Q: What surface does this binder cover? The target is a GCN5-related N-acetyltransferase from Gammaproteobacteria: MITKLEHCDAEIADHIFSIFQASYKIEAQLIGAANFPPLSRSAADIAQSGSQFYGFSEHASLAAVIEIVLEDYCLDINSLTVSPDYFRRGIASKLIRYVLVNFEYAQAVVETAVRNHPAIKLYKQQGFVEYKRWTPSHGIEKLAMSLRAAP

The starting design is a 90-residue minibinder: NEEIFEALYAQLRARLAAVEAEGDGEPDDNADDPNHMSKLQRRMFRRLIRLLLEAGALDEETRRQLFFAVELYDSEEAMAARVRAAVRAQ

A model of the two together, with the target as the first chain:
Amino acid sequence: MITKLEHCDAEIADHIFSIFQASYKIEAQLIGAANFPPLSRSAADIAQSGSQFYGFSEHASLAAVIEIVLEDYCLDINSLTVSPDYFRRGIASKLIRYVLVNFEYAQAVVETAVRNHPAIKLYKQQGFVEYKRWTPSHGIEKLAMSLRAAP
Amino acid sequence: NEEIFEALYAQLRARLAAVEAEGDGEPDDNADDPNHMSKLQRRMFRRLIRLLLEAGALDEETRRQLFFAVELYDSEEAMAARVRAAVRAQ
């Protein structure tokens, strides 16, 4: 079941925060990052965010969250996290598909670490194409991918 | 209409500065990185370009080209110059 999360509610923000922390700790290990900026995001930061959050729930338990910003014909996928207890069940793919088909946009964009091979494969399978690489000042090499909306 | 461009750009720059001072609770790998545009800067330019289209200062083909350029540019100054030049060419 995929539903919009009322992330401004403190209890919901705490649930999102818990999934963020669990998922990002594993991602930081995967990419070899000693200082992984998403781990510094607090529950208060989530509650105050202007993003939209969509959650995948199973048996009344929140399993995964996708965060988007849709403005000015561009769908930004700002985060996608899956609880480690729900890995490898196709949940991330379902969340990506949900936002790609339920919103109107000219293009969708996402960024991820170059070393996050599972995420890159996942977005490529959805039709995203890499268009840029760079190394931000914090030193973790990143790439950006985009998908144009079908005519 | 370069006058429309300058007015909208000044207004959106002021809004960006207010959001940056307040904080938006969103992580950005390019936050405080002088060599790359942040997500907030890119959103500002997409909004500027959309508003220019709606005001008749750009056509749809130019809007499409500029949206692609917003993703590739890493300098606010260069991106602003690119949009200004596009408005002048109309």

A: It lies mainly across the target's strands and neighboring loops, a mix of charged, polar and aromatic side chains. All structures and outcomes here are computed predictions, with no binding measurements behind them.

Q: The first swap in the binder is histidine 36 to tryptophan, in a loop resting against target Trp134. What happens?

A: Predicted affinity falls. The tryptophan keeps that contact and adds a hydrogen bond to the backbone of target Thr135, so its own contacts don't explain the drop.

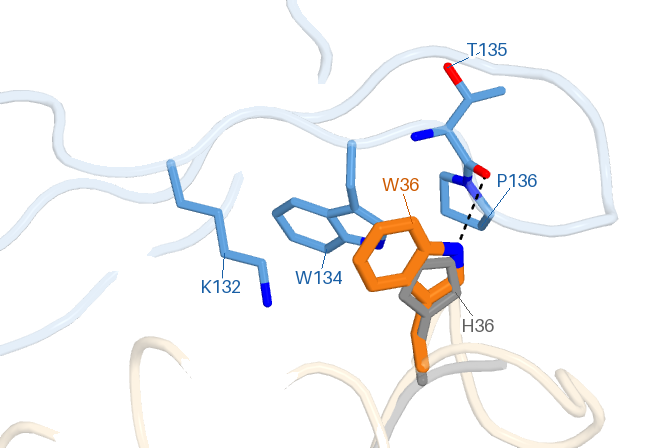
Histidine 36 to tryptophan near target Trp134 and Thr135, with the old side chain gray, the new one orange and target residues blue. Here and below, any dashes link polar atoms that lie close in one sampled model; some don't hold up in repeat predictions, and the text doesn't count them.

Q: And phenylalanine 67 to histidine, where helix 3 leans on target Asp72 and Tyr73?

A: Computed binding goes down. Histidine hydrogen-bonds to the target's Asp72 backbone and touches its Tyr73 and Cys74, but this patch may prefer a nonpolar ring.

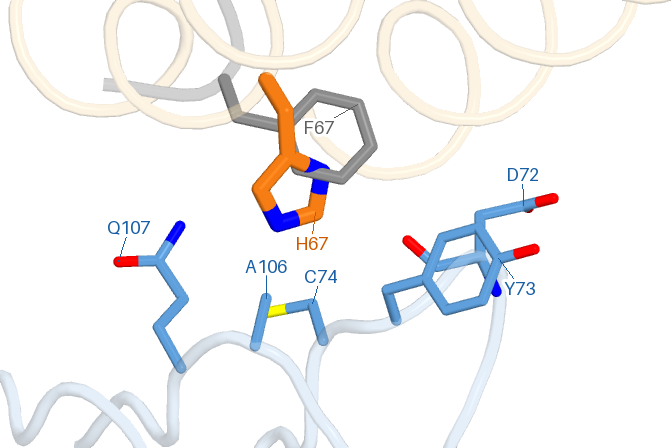
Phenylalanine 67 to histidine beside target Asp72, Tyr73 and Cys74.

Q: What about aspartate 59 to serine, a loop position with no lasting target contact?

A: Predicted affinity falls sharply, and the binder can't be placed reliably. Contacts offer no explanation; perhaps aspartate steadies the start of helix 3.

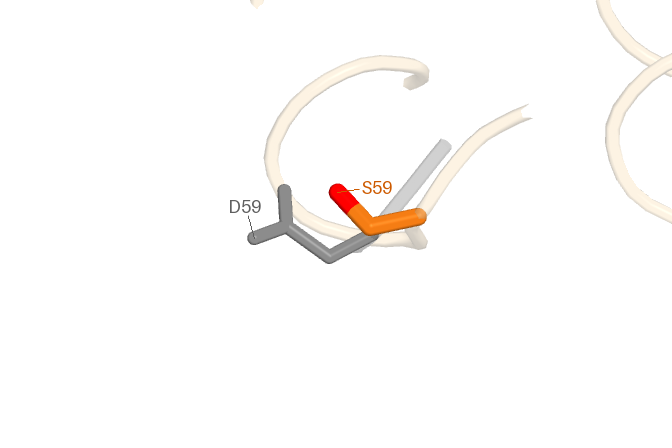
Aspartate 59 to serine, with no target residue close enough to show.

Q: Glutamate 54, in helix 2, only grazes target Tyr73. How does glutamate 54 to valine fare?

A: The design is predicted to bind far more weakly, and its placement becomes uncertain. Valine's branched side chain may unsettle the helix.

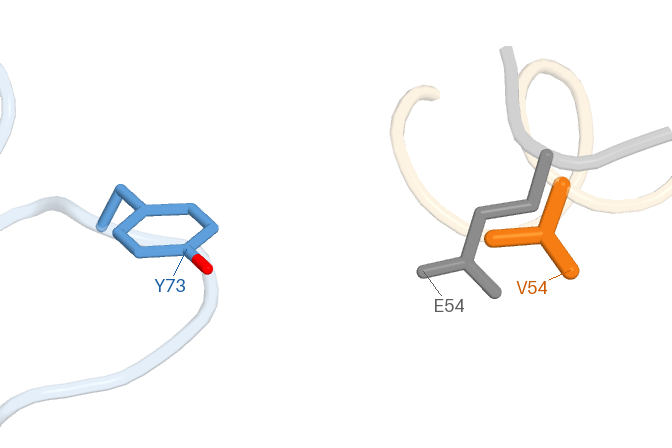
Glutamate 54 to valine near target Tyr73.

Q: And aspartate 33 to threonine, where the loop hydrogen-bonds to the backbone of target Ser137?

A: Computed binding goes down steeply, leaving no dependable arrangement of the complex. Aspartate may help hold this loop in shape.

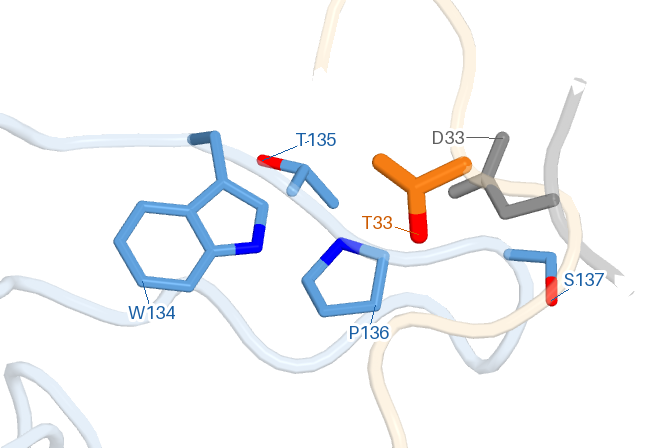
Aspartate 33 to threonine beside target Pro136 and Ser137.

Q: Nearby, binder Asn30 lies against target Trp134 and hydrogen-bonds to it. What does asparagine 30 to glycine do?

A: Predicted affinity falls a long way, again without a clear docking position. Glycine probably gives up those contacts and loosens the loop. The starting design remains the running best.

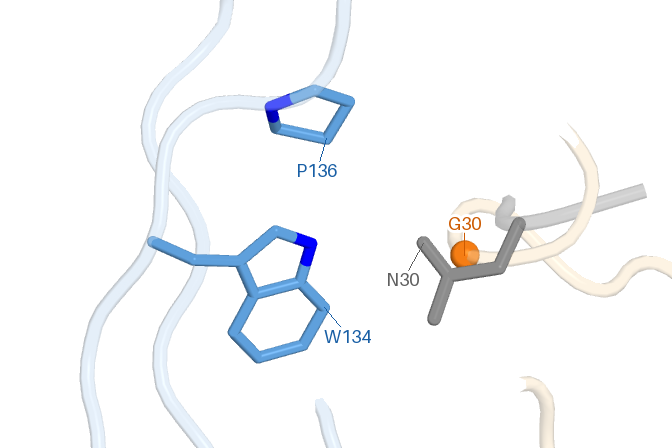
Asparagine 30 to glycine near target Trp134 and Pro136.

Q: What of aspartate 24 to serine, in the loop skimming target Gln48, Ser49 and Gly50?

A: Predicted affinity rises, making this the running best. Serine skims the same residues, so contacts don't explain the gain. Removing a charge may ease repulsion within this acidic binder loop.

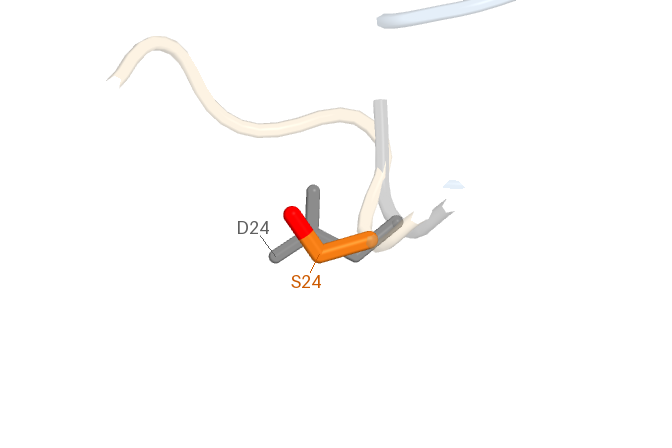
Aspartate 24 to serine, with no target residue close enough to show.

Q: With binder Ser24 in place, Asn30 still hydrogen-bonds to target Trp134. What does asparagine 30 to glycine do now?

A: This version is predicted to bind much more weakly than the running best. Glycine makes no lasting contact, and binder Asp33 loses its bond to target Ser137, suggesting that asparagine also organizes its neighbors.

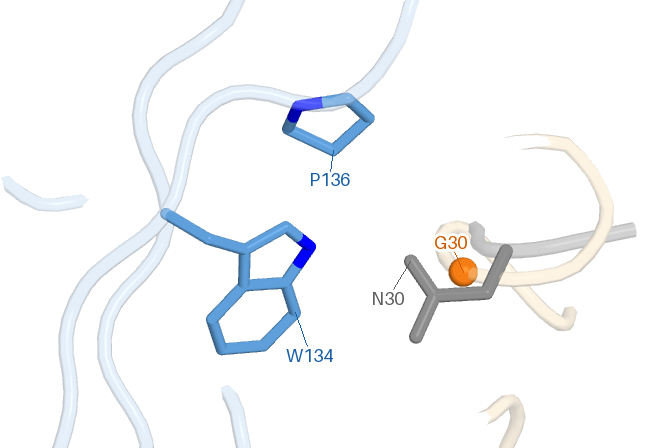
Asparagine 30 to glycine beside target Trp134 and Pro136.

Q: In helix 3, binder Glu71 touches and hydrogen-bonds to target Tyr131. How about glutamate 71 to tryptophan?

A: Computed binding goes down. The ring spreads over target Gln107, Val109, Tyr131 and Ser146, but the hydrogen bond disappears and binder Leu72 leaves that tyrosine. Broader contact apparently doesn't repay those losses.

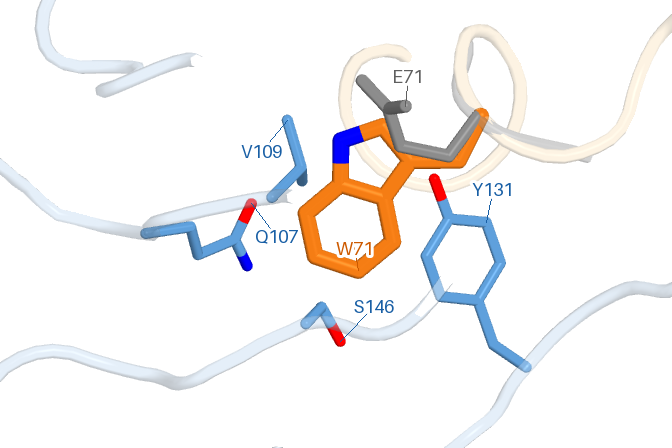
Glutamate 71 to tryptophan among target Gln107, Val109, Tyr131 and Ser146.

Q: The binder's loop residue Glu26 hydrogen-bonds to target Ser51 and Asn78, close to the like charge of target Glu67. What follows from glutamate 26 to glutamine?

A: Predicted affinity falls sharply. Glutamine bonds to target Ser49 and Ser51 but no longer to Asn78, and binder Arg46 loses its salt bridge with target Asp76. Holding the target's Asn78 may matter more than relieving repulsion.

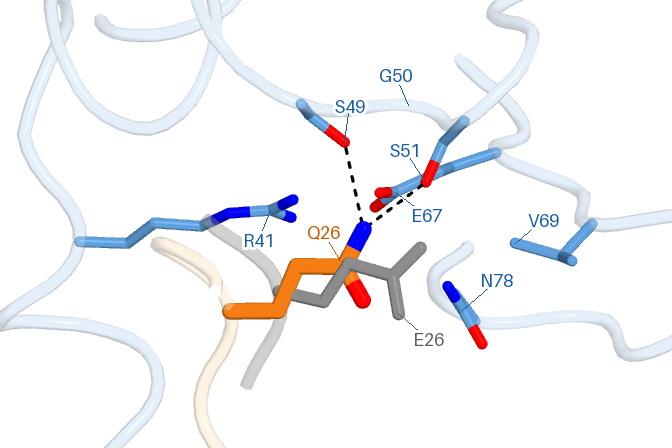
Glutamate 26 to glutamine near target Ser49, Ser51, Glu67 and Asn78.

Q: And arginine 63 to tryptophan, at a helix 3 position that just brushes target Ala106?

A: It is predicted to bind more tightly and becomes the running best. Tryptophan settles against target Tyr73, while binder Phe67 gains contact with target Cys74 and Ala106. Snugger packing around this helix may contribute.

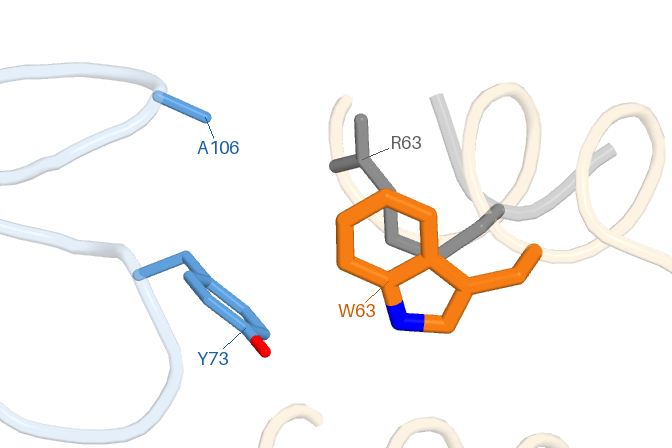
Arginine 63 to tryptophan beside target Tyr73 and Ala106.

Q: The next step is serine 75 to threonine, at a loop position with no regular target contact. Does it matter?

A: Computed binding goes up, so the swap joins the running best. Threonine makes no regular contact either. Binder Gly25 gains a backbone hydrogen bond to target Ser49, but how the swap brings this about is unclear.

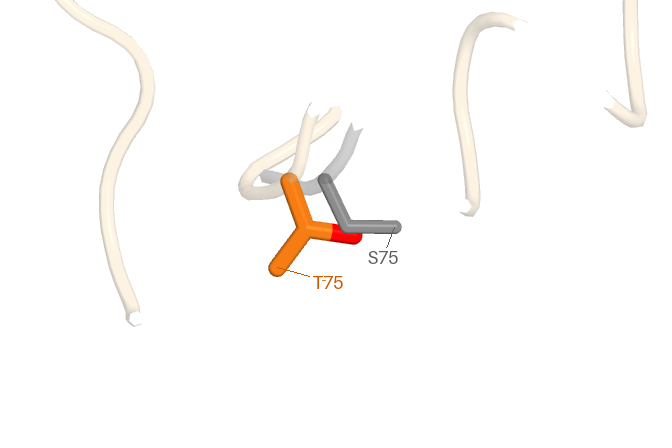
Serine 75 to threonine, with no target residue close enough to show.

Q: Binder His36 still rests on target Trp134. What about histidine 36 to glutamate?

A: Predicted affinity falls. Glutamate keeps that contact and forms a salt bridge with target Lys132, while binder Asp29 stops packing against target Lys142. Since tryptophan also loses ground here, histidine may simply fit the loop better.

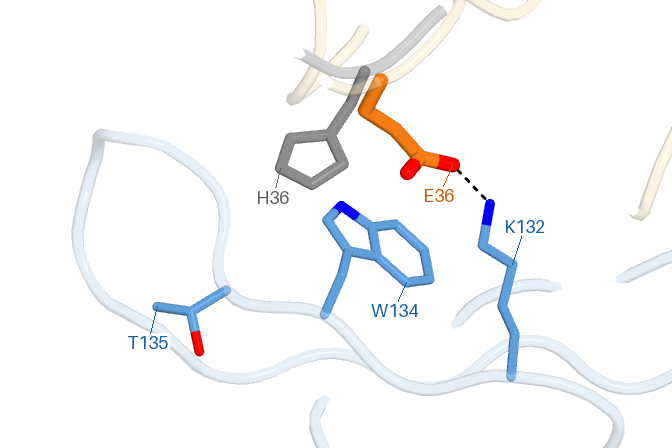
Histidine 36 to glutamate near target Lys132 and Trp134.

Q: How does phenylalanine 68 to threonine fare, where helix 3 meets target Gln107 and Arg148?

A: Computed binding is about level, and the running best keeps phenylalanine. Threonine has no steady partner, but binder Glu71 bonds to target Gln107 and binder Leu72 reaches target Tyr131, possibly compensating.

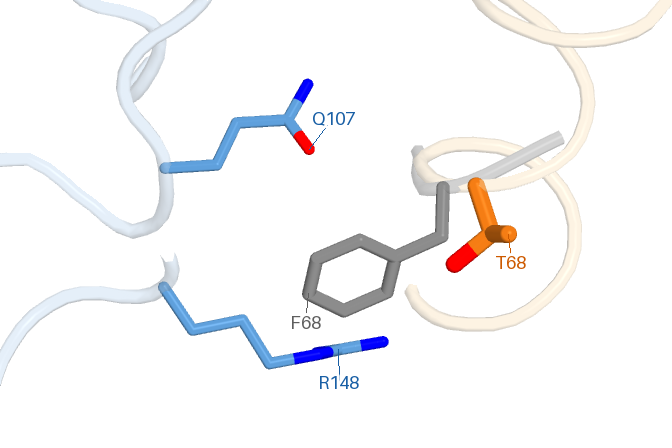
Phenylalanine 68 to threonine beside target Gln107 and Arg148.

Q: Binder Asp33 now only grazes target Pro136 and Ser137. What does aspartate 33 to leucine do?

A: The design is predicted to bind far more weakly. Leucine presses against target Pro136, but binder Gly25 loses its bond to target Ser49, and binder Asp29 its packing against target Lys142. As with threonine, the loop's shape may suffer without aspartate.

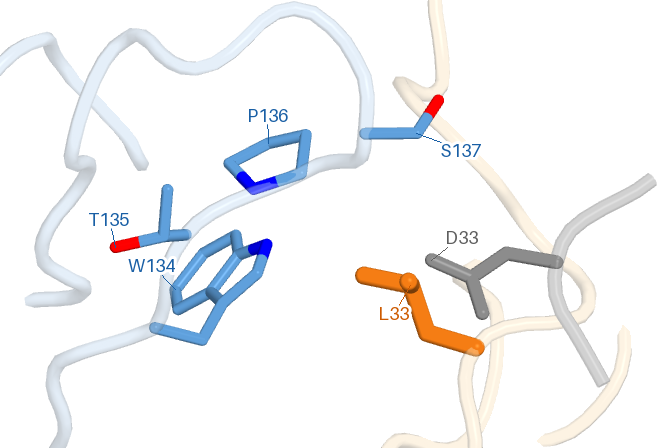
Aspartate 33 to leucine near target Pro136 and Ser137.

Q: And tryptophan 63 to glutamate, replacing the ring that lies on target Tyr73?

A: Predicted affinity hardly moves, and tryptophan stays. Glutamate has no lasting contact, though binder Glu26 and Lys39 gain contacts with target Asn78. The earlier gain may therefore owe as much to removing arginine as to adding a ring.

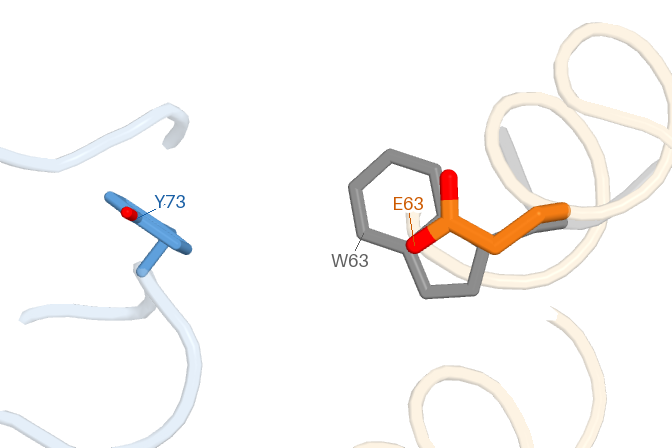
Tryptophan 63 to glutamate beside target Tyr73.

Q: The binder's loop residue Asp29 touches target Pro136, hydrogen-bonds to its His138 and forms a salt bridge with its Lys142, near the like-charged target Glu111. What about aspartate 29 to glycine?

A: Computed binding goes down steeply. Glycine merely brushes target Pro136 and His138. The lost interactions probably outweigh any relief from repulsion.

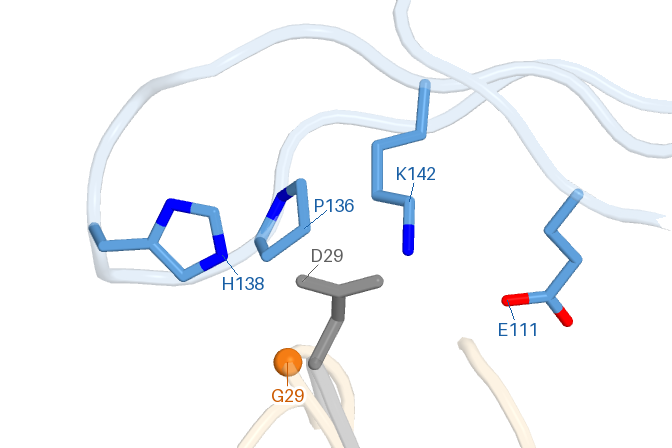
Aspartate 29 to glycine among target Glu111, Pro136, His138 and Lys142.

Q: Which design ranks highest overall?

A: The one combining aspartate 24 to serine, arginine 63 to tryptophan and serine 75 to threonine. It is predicted to bind far more tightly than the start, with a confidently modelled interface: NEEIFEALYAQLRARLAAVEAEGSGEPDDNADDPNHMSKLQRRMFRRLIRLLLEAGALDEETWRQLFFAVELYDTEEAMAARVRAAVRAQ

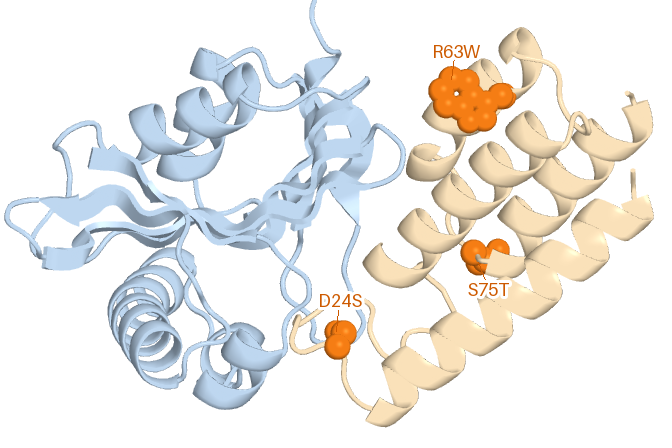
The final complex, with the target pale blue, the binder pale orange and side chains that differ from the start as orange spheres.

Q: What does this target want from a binder?

A: The predictions favor a loop with specific polar side chains: binder Glu26 at target Asn78, binder Asp29 at target His138 and Lys142, and binder Asn30 and His36 at target Trp134. On helix 3, they favor a nonpolar ring at 67 against target Tyr73 and a glutamate at 71 bonding to target Tyr131. Binder position 68 is more tolerant, and 63 accepts tryptophan or glutamate. Binder Arg43, Arg47 and Arg50 pair with the target's acidic Asp76 and Asp72, though no swap tests them.

In the binder, the predictions also favor Ser24 and Thr75, and keeping Asp33, Glu54 and Asp59, despite their scant contact. They argue against glycine at 29 or 30, neutralizing Glu26 just because a like charge is near, and trading the hydrogen bond at 71 for bulk.